Student: The target is the phosphocarrier protein HPr from Eubacteriales, and the binder is a nanobody.

Target sequence: METYKHLIISRDGLHARIAVYLAKICRDAESTVEVRNKERRANGKEVFSVMNLYANQGDELEFLVDGSDEEEILGQIAVFCGEYL

Starting design: QVQLQESGGGLVQAGGSLRLSCAASGYAFSFKVMAWYRQAPGKEREFVAAIFRLGTEDYADSVKGRFTISRDNAKNTVYLQMNSLKPEDTAVYYCAAFLRRGGSGDWYWGQGTQVTVSS

The predicted pose of the binder on its target:
């Protein structure tokens, strides 16, 4: 299992279009992806689950990736976060 | 200990070109993501480009078609070819590497190299 923490810088936060992009990355993975915001948890492969994190500027997301491709997926998530969040 | 050293920054006239290099030491990079970020005075650090181990490239919209990221795994070096430079490209450019340590991923940053584009 691999983890990554990201502080959201973007003023728009994790809104619907960005949640769709994240879910696409996660759906292409063999690994499971859990995303946490404070006490909220989401399945990274499910757009509505990710949207229910209510993640905004200043929040810290934690990604938990577990599976055979976990290293590669975590790298993709880290670049995604740097680009959009 | 991972160390990233940027080079190739400088002063260039608008429309010109620069090539930035980032040499990494202290760790093997066979499975790393490498990226470039930039920060102009008074602004947040912003994403420029990334290159994945297998060669996939990603670019910010503001630089697509003008900048090209590449890597040389044998030299543990990443490059940023910057063409058609504009004054708004003026910033400190940072090399970044995403590495795993003890089951956790994190970004490691270089010191930065200044790029100044005059009109």
């Amino acid at each position: 299992m691999e983890t990554y923490k990201h502080l959201i810088i973007s003023r728009d936060g994790l809104h619907a279009r960005i949640a769709v992009y994240l879910a696409k990355i996660c759906r292409d993975a063999e690994s499971t992806v859990e995303v946490r915001n404070k006490e909220r948890r989401a399945n990274g492969k499910e757009v509505f689950s990710v949207m229910n994190l209510y993640a905004n500027q200043g929040d810290e997301l934690e990604f938990l990736v577990d599976g055979s491709d976990e290293e590669e997926i975590l790298g993709q998530i880290a670049v995604f976060c740097g680009e959009y969040l | 200990q991972v160390q990233l050293q940027e080079s190739g920054g400088g002063l260039v006239q608008a429309g010109g070109s620069l090539r930035l290099s980032c040499a990494a030491s202290g760790y093997a990079f066979s499975f790393k993501v490498m990226a470039w970020y930039r920060q102009a005075p008074g602004k947040e650090r912003e994403f420029v480009a990334a290159i994945f181990r297998l060669g996939t490239e990603d670019y910010a919209d503001s630089v697509k078609g003008r900048f090209t990221i590449s890597r040389d795994n044998a030299k543990n070096t990443v490059y940023l070819q910057m063409n058609s430079l504009k004054p708004e490209d003026t910033a400190v450019y940072y090399c970044a590497a995403f590495l795993r340590r003890g089951g956790s991923g994190d970004w490691y940053w270089g010191q930065g190299t200044q790029v100044t584009v005059s009109s």

How does the nanobody sit on it?

Tutor: Nothing here is measured in a lab: the structures are predicted, and each outcome is a model's judgement of the interface. The binder covers a target helix. Its Val33, Ala50, Phe52, Phe98 and Trp107 gather around target Gly75, Ala78 and Val79, with Phe98 and Trp107 also meeting target Tyr4. Framework Tyr37 rests on target Gly82, and framework Phe47 on target Val79 and Glu83.

In the binder's CDR3 loop, Arg100 forms salt bridges with target Glu2 and Glu71, while Gly103 and Gly105 hydrogen-bond to target Thr3, backbone to backbone. In CDR2, Asp58 lies near target Glu83, another negative charge.

Student: What does F52L/F98I/G103N do?

Tutor: It is expected to hurt. Binder Phe52 covers target Gly75, Gln76 and Val79, and binder Phe98 covers target Tyr4, Leu74, Gly75 and Ala78. Branched side chains may lie less well over a glycine than flat rings do, but the variant has no reliable pose, and the three changes cannot be separated.

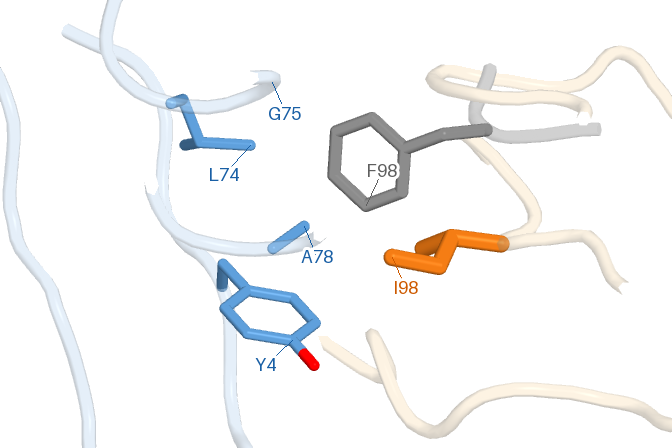
F98I beside target Tyr4, Leu74, Gly75 and Ala78, with the old side chain gray, the new one orange and target residues blue. In every panel, a dashed line is a polar contact in that particular model; some don't hold up in repeat predictions, and the text doesn't count them.

Student: And A50L/F52K/S104D?

Tutor: Predicted affinity falls relative to the start. Binder Ala50 and Phe52 both touch target Val79, so leucine might crowd that spot while lysine brings charge onto a largely nonpolar surface. The model cannot place this variant confidently, so that is inference.

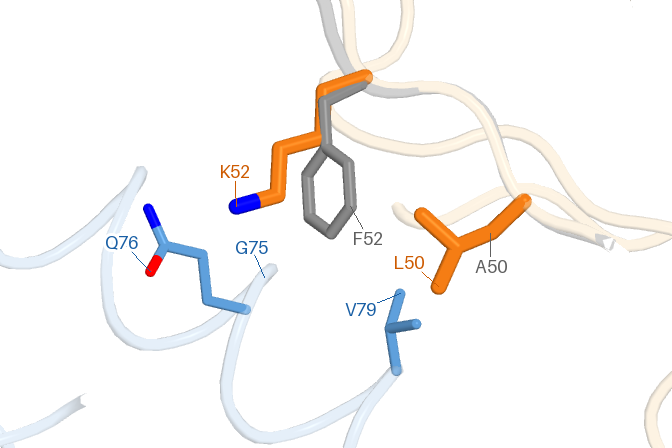
F52K and A50L, laid onto the earlier pose, with target Gly75, Gln76 and Val79.

Student: How about F31L/F98W/R100S?

Tutor: It underperforms the start in silico, with no settled pose. Binder Phe31 has no steady contact to lose. However, serine cannot replace the salt bridges from Arg100 to target Glu2 and Glu71, and tryptophan may be too large at 98.

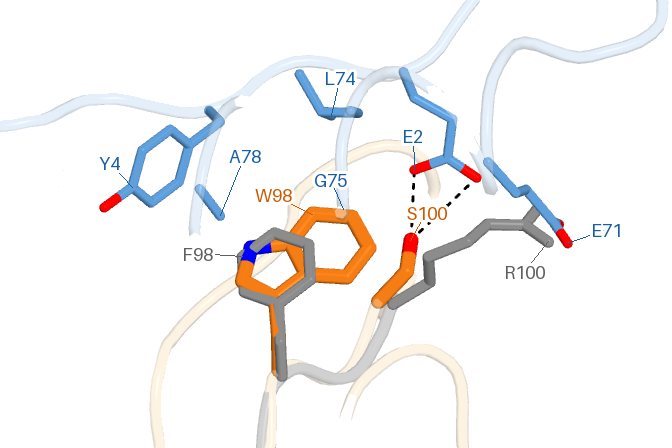
F98W and R100S among target Glu2, Tyr4, Glu71, Leu74, Gly75 and Ala78.

Student: What about F52W alone?

Tutor: The variant is less likely to bind, by the model, and its placement is uncertain. Being aromatic seems insufficient here: the larger ring may not fit where phenylalanine lies against target Gly75, Gln76 and Val79.

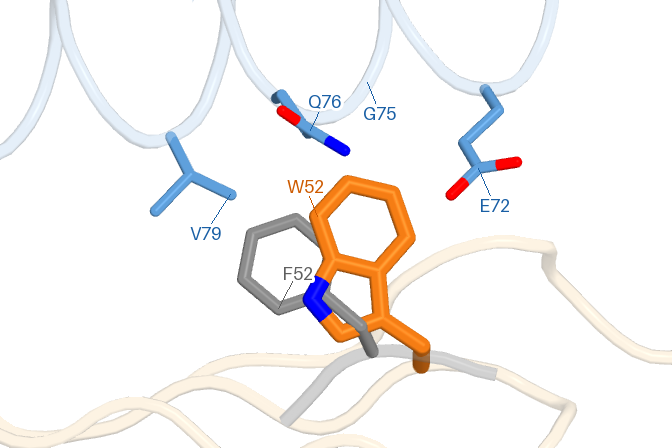
F52W with target Glu72, Gly75, Gln76 and Val79.

Student: And F98Y?

Tutor: That is also expected to hurt, so the start remains the best design so far. Tyrosine adds only a hydroxyl, which may lack room or a hydrogen-bond partner among target Tyr4, Leu74, Gly75 and Ala78. There is no dependable pose to check this against.

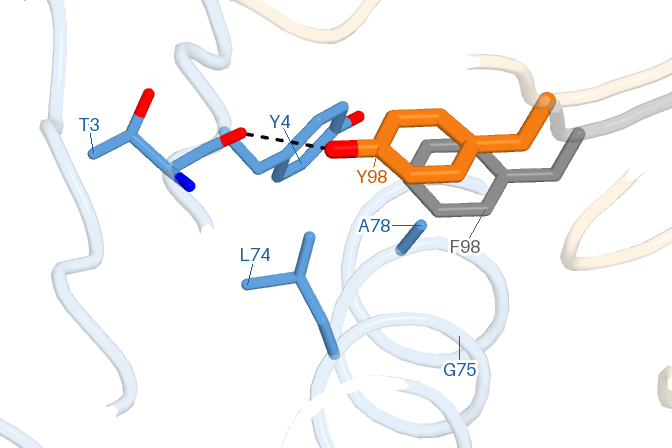
F98Y with target Thr3, Tyr4, Leu74, Gly75 and Ala78.

Student: What happens with Y59V?

Tutor: Predicted affinity rises sharply, making this the best design so far. Either residue at this CDR2 position only grazes target Glu83, so direct contact does not explain it. Binder Phe47 now reaches target Gly82, and binder Asp58 meets target Val79, which suggests an indirect effect on how the neighbours sit.

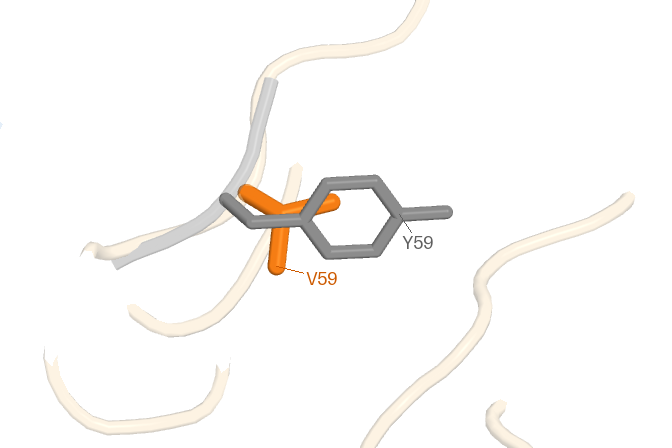
Y59V, with no target residue close enough to be drawn.

Student: Keeping Y59V as the base, what does V59I/G103N/S104P do?

Tutor: It badly underperforms in silico and gives no trustworthy pose. Binder Gly103 pairs with the backbone of target Thr3. Replacing a flexible glycine and putting a rigid proline next to it could distort that pairing, though no change is isolated.

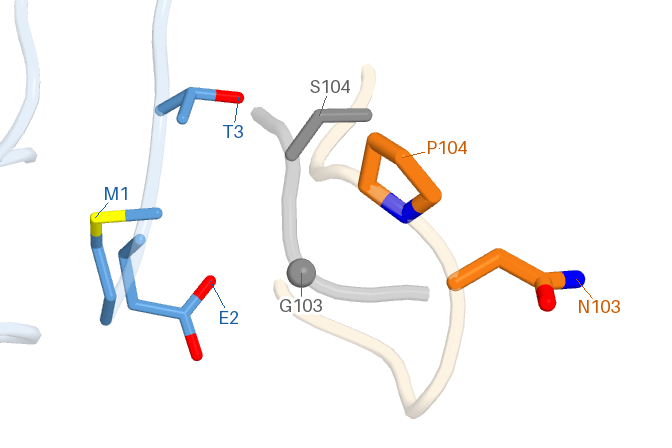
S104P and G103N, laid onto the earlier pose, with target Met1, Glu2 and Thr3.

Student: And F98V/G103S/S104D?

Tutor: Binding is far less likely, by the model, which cannot settle on a placement. Valine probably leaves a gap where binder Phe98 spans target Tyr4 and the helix. Losing Gly103 may strain the loop, and Asp104 could repel target Glu2.

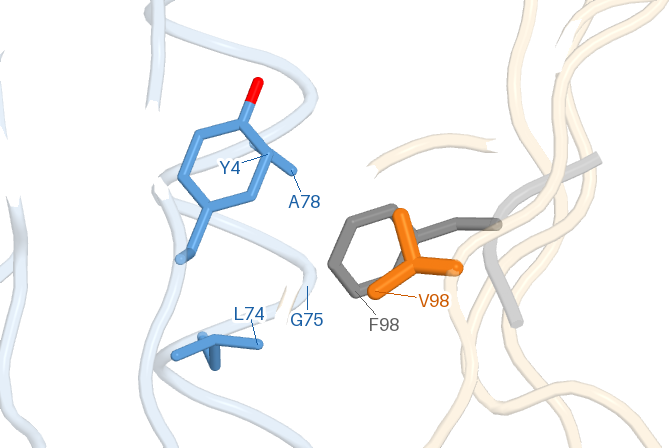
F98V with target Tyr4, Leu74, Gly75 and Ala78.

Student: What about F52Y/R100G/G103T?

Tutor: Predicted affinity falls. Binder Tyr52 keeps target Gly75 and Gln76 but loses Val79. Binder Gly100 makes no salt bridges, and Thr103 lacks the backbone bond to target Thr3. The pose shifts: binder Lys32 and Arg53 pair with target Glu2 and Glu71, respectively, and binder Thr56 bonds to target Glu72. These gains apparently do not offset the losses, which include packing at target Gly82.

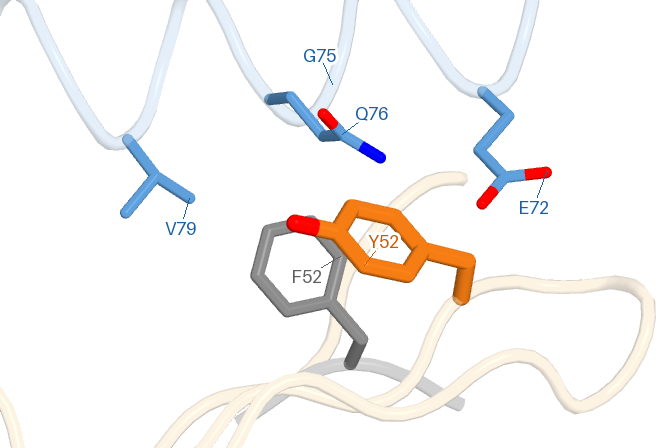
F52Y with target Glu72, Gly75, Gln76 and Val79.

Student: What does S104V do?

Tutor: It is expected to help, and joins Y59V in the best design so far. The binder's serine skims target Glu2 and Thr3, and valine skims only Thr3, so contacts do not explain the gain. Valine favors an extended backbone and might steady the stretch between binder Gly103 and Gly105.

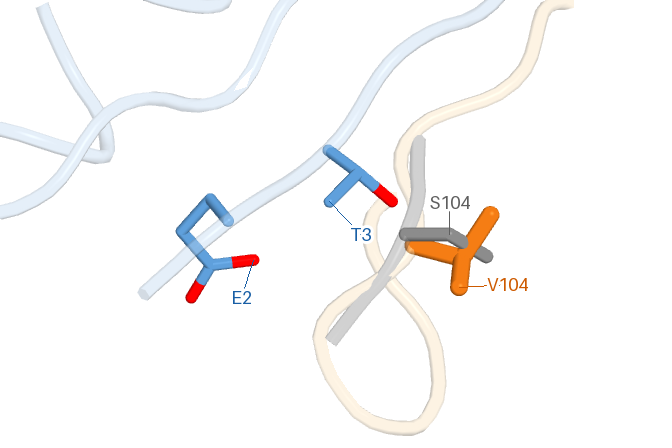
S104V with target Glu2 and Thr3.

Student: And W107S?

Tutor: Predicted affinity falls steeply, leaving no reliable pose. Binder Trp107 hydrogen-bonds to target Tyr4 and lies against that residue, Ala78 and Val79. Serine is probably much too small to bridge the strand and helix in this way.

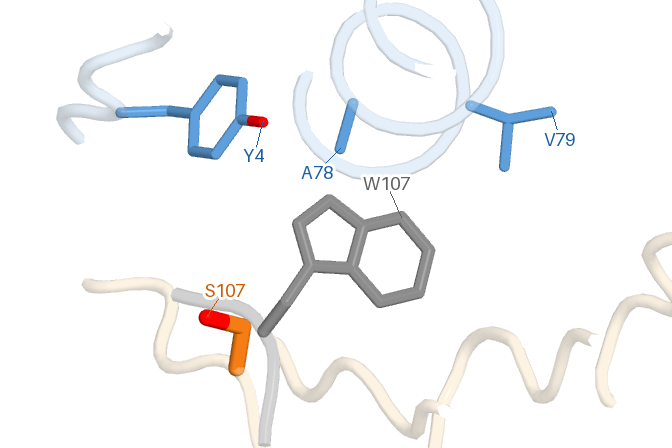
W107S, laid onto the earlier pose, with target Tyr4, Ala78 and Val79.

Student: How does D58Y fare?

Tutor: It is expected to hurt a great deal. Tyrosine keeps the contact with target Val79 and removes the negative charge near target Glu83, so the contacts leave this unexplained. Relieving a repulsion is evidently not enough.

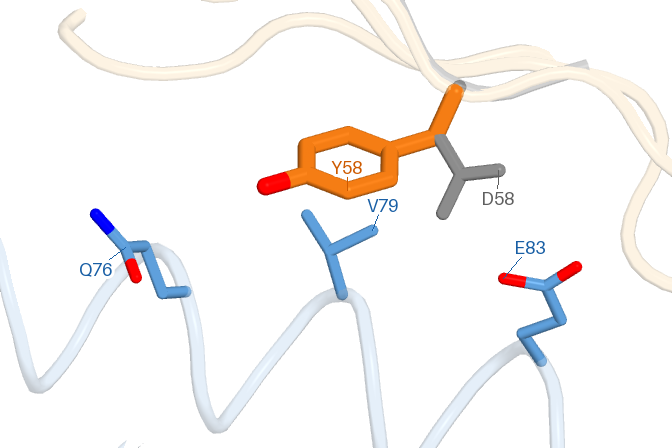
D58Y with target Gln76, Val79 and Glu83.

Student: What about D58N/G103N/W107I?

Tutor: By the model, this variant is far less likely to bind, and its pose is unresolved. Isoleucine cannot make the tryptophan's hydrogen bond to target Tyr4, and binder Gly103 is lost too. We therefore cannot judge Asn58 by itself.

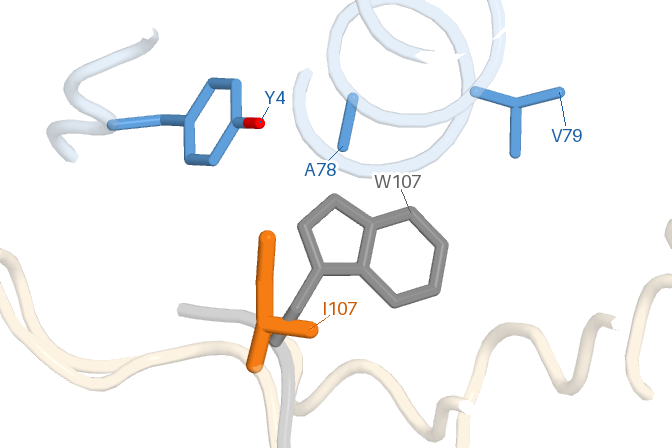
W107I, laid onto the earlier pose, with target Tyr4, Ala78 and Val79.

Student: And D58H/V59Y/D106E?

Tutor: It outperforms the best design so far in silico, and all three changes carry forward. Where binder Asp58 touched target Val79 and sat near a like charge, His58 rests against target Glu83 and hydrogen-bonds to it. That is a plausible contributor, but it is not isolated. The binder's restored Tyr59 only brushes target Glu83, its position 106 has no steady contact either way, and its Phe47 loses target Gly82.

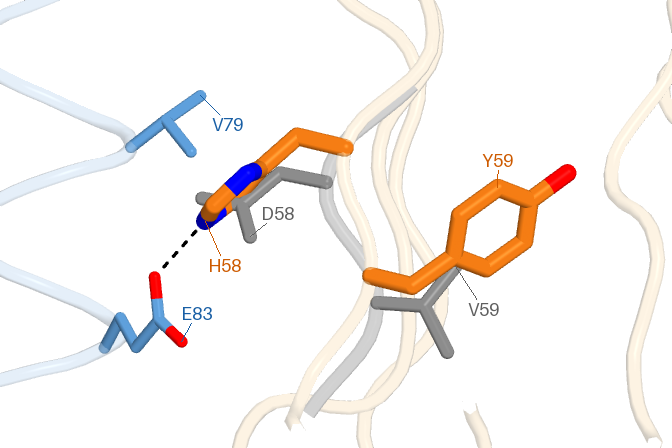
D58H and V59Y with target Val79 and Glu83.

Student: What does F29I/K32N/E57T do?

Tutor: Predicted affinity rises, and this becomes the best design so far. None of the new residues touches the target steadily, and replacing binder Lys32 removes a salt bridge it had to target Glu71. Binder Arg100 gains contact with target Leu74, while binder Val33 loses target Val79. The contacts offer no clear reason for the gain.

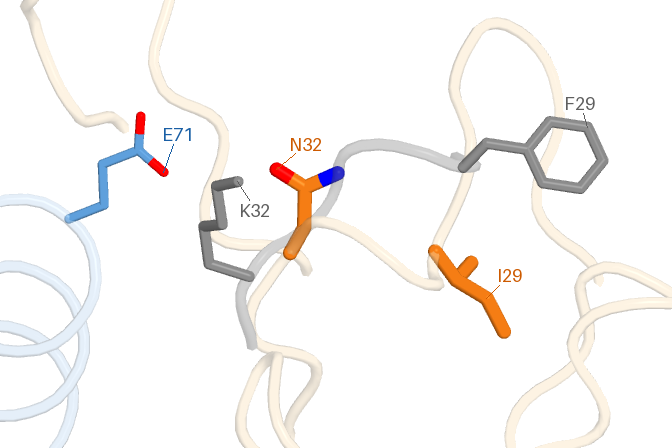
K32N and F29I with target Glu71.

Student: How about F52Q/F98I/V104L?

Tutor: It underperforms in silico. Binder Gln52 hydrogen-bonds to target Glu72 and keeps Gly75, but leaves Gln76 and Val79. Binder Ile98 keeps only target Tyr4, and Leu104 has no steady contact. Binder Asn32, Arg53 and Thr56 gain polar contacts at target Glu71 or Glu72, while binder His58 loses its hydrogen bond and Arg100 some packing. The added polar contacts seem a poor trade for what is lost.

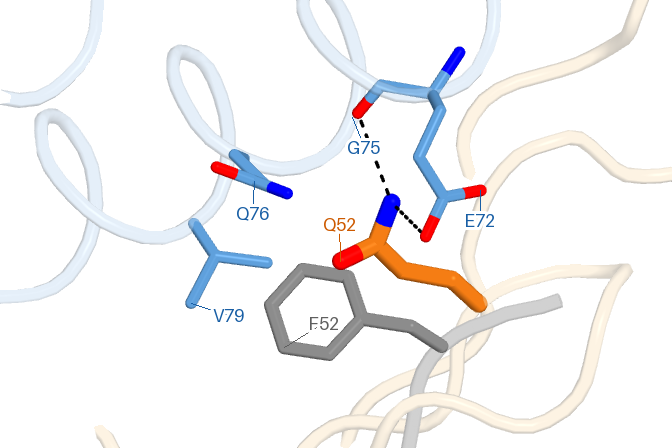
F52Q with target Glu72, Gly75, Gln76 and Val79.

Student: And F52S/L54S/W107F?

Tutor: Predicted affinity falls a long way, and no clear pose emerges. Serine removes the binder's ring over target Gly75, and Phe107 lacks the ring nitrogen with which tryptophan can bond to target Tyr4. Binder Leu54 only grazes target Glu72 beforehand, so it may matter less.

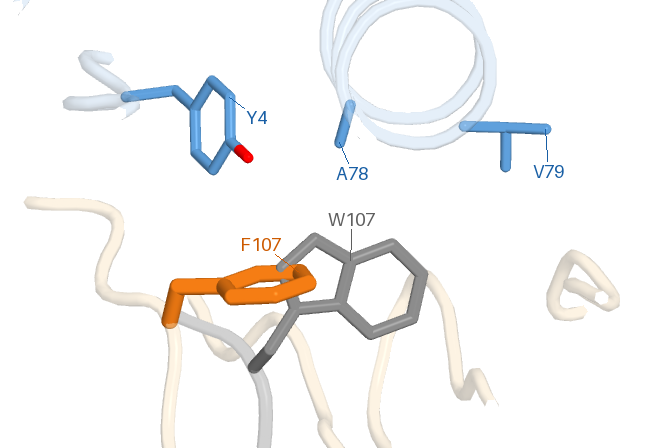
W107F with target Tyr4, Ala78 and Val79.

Student: Which design is best overall?

Tutor: It is the one carrying F29I/K32N/E57T/D58H/S104V/D106E. By the model, it is far more likely to bind than the start, and its interface is predicted with confidence.

Final design: QVQLQESGGGLVQAGGSLRLSCAASGYAISFNVMAWYRQAPGKEREFVAAIFRLGTTHYADSVKGRFTISRDNAKNTVYLQMNSLKPEDTAVYYCAAFLRRGGVGEWYWGQGTQVTVSS

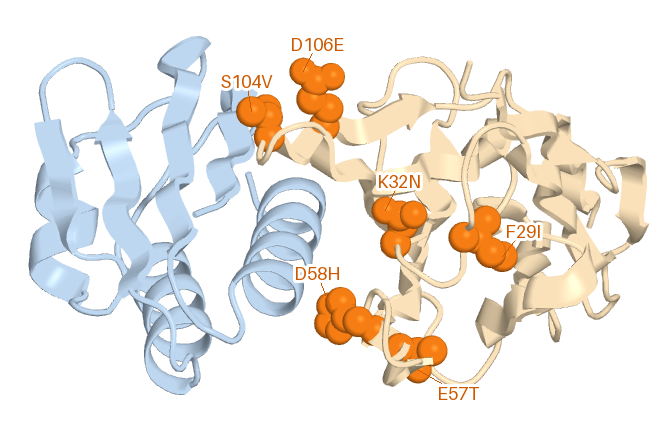
The whole final complex, with the target pale blue, the binder pale orange and side chains that differ from the start as orange spheres.

Student: So what does this target want from a binder?

Tutor: The predictions favor closely fitted aromatic rings over target Tyr4, Gly75, Ala78 and Val79: phenylalanine at binder positions 52 and 98, and tryptophan at 107. Around them, they favor Arg100 between target Glu2 and Glu71, Gly103 and Gly105 along target Thr3 with valine between them, and His58 facing target Glu83. Support for binder Arg100, Gly103 and His58 comes from contacts and combined changes, and for Gly105 from contacts alone.

The predictions argue against tryptophan at 52, tyrosine at 58 or 98, and serine at 107, each unfavorable by itself. Every combination that replaces one of the three central rings also underperforms in silico, even when new polar contacts form.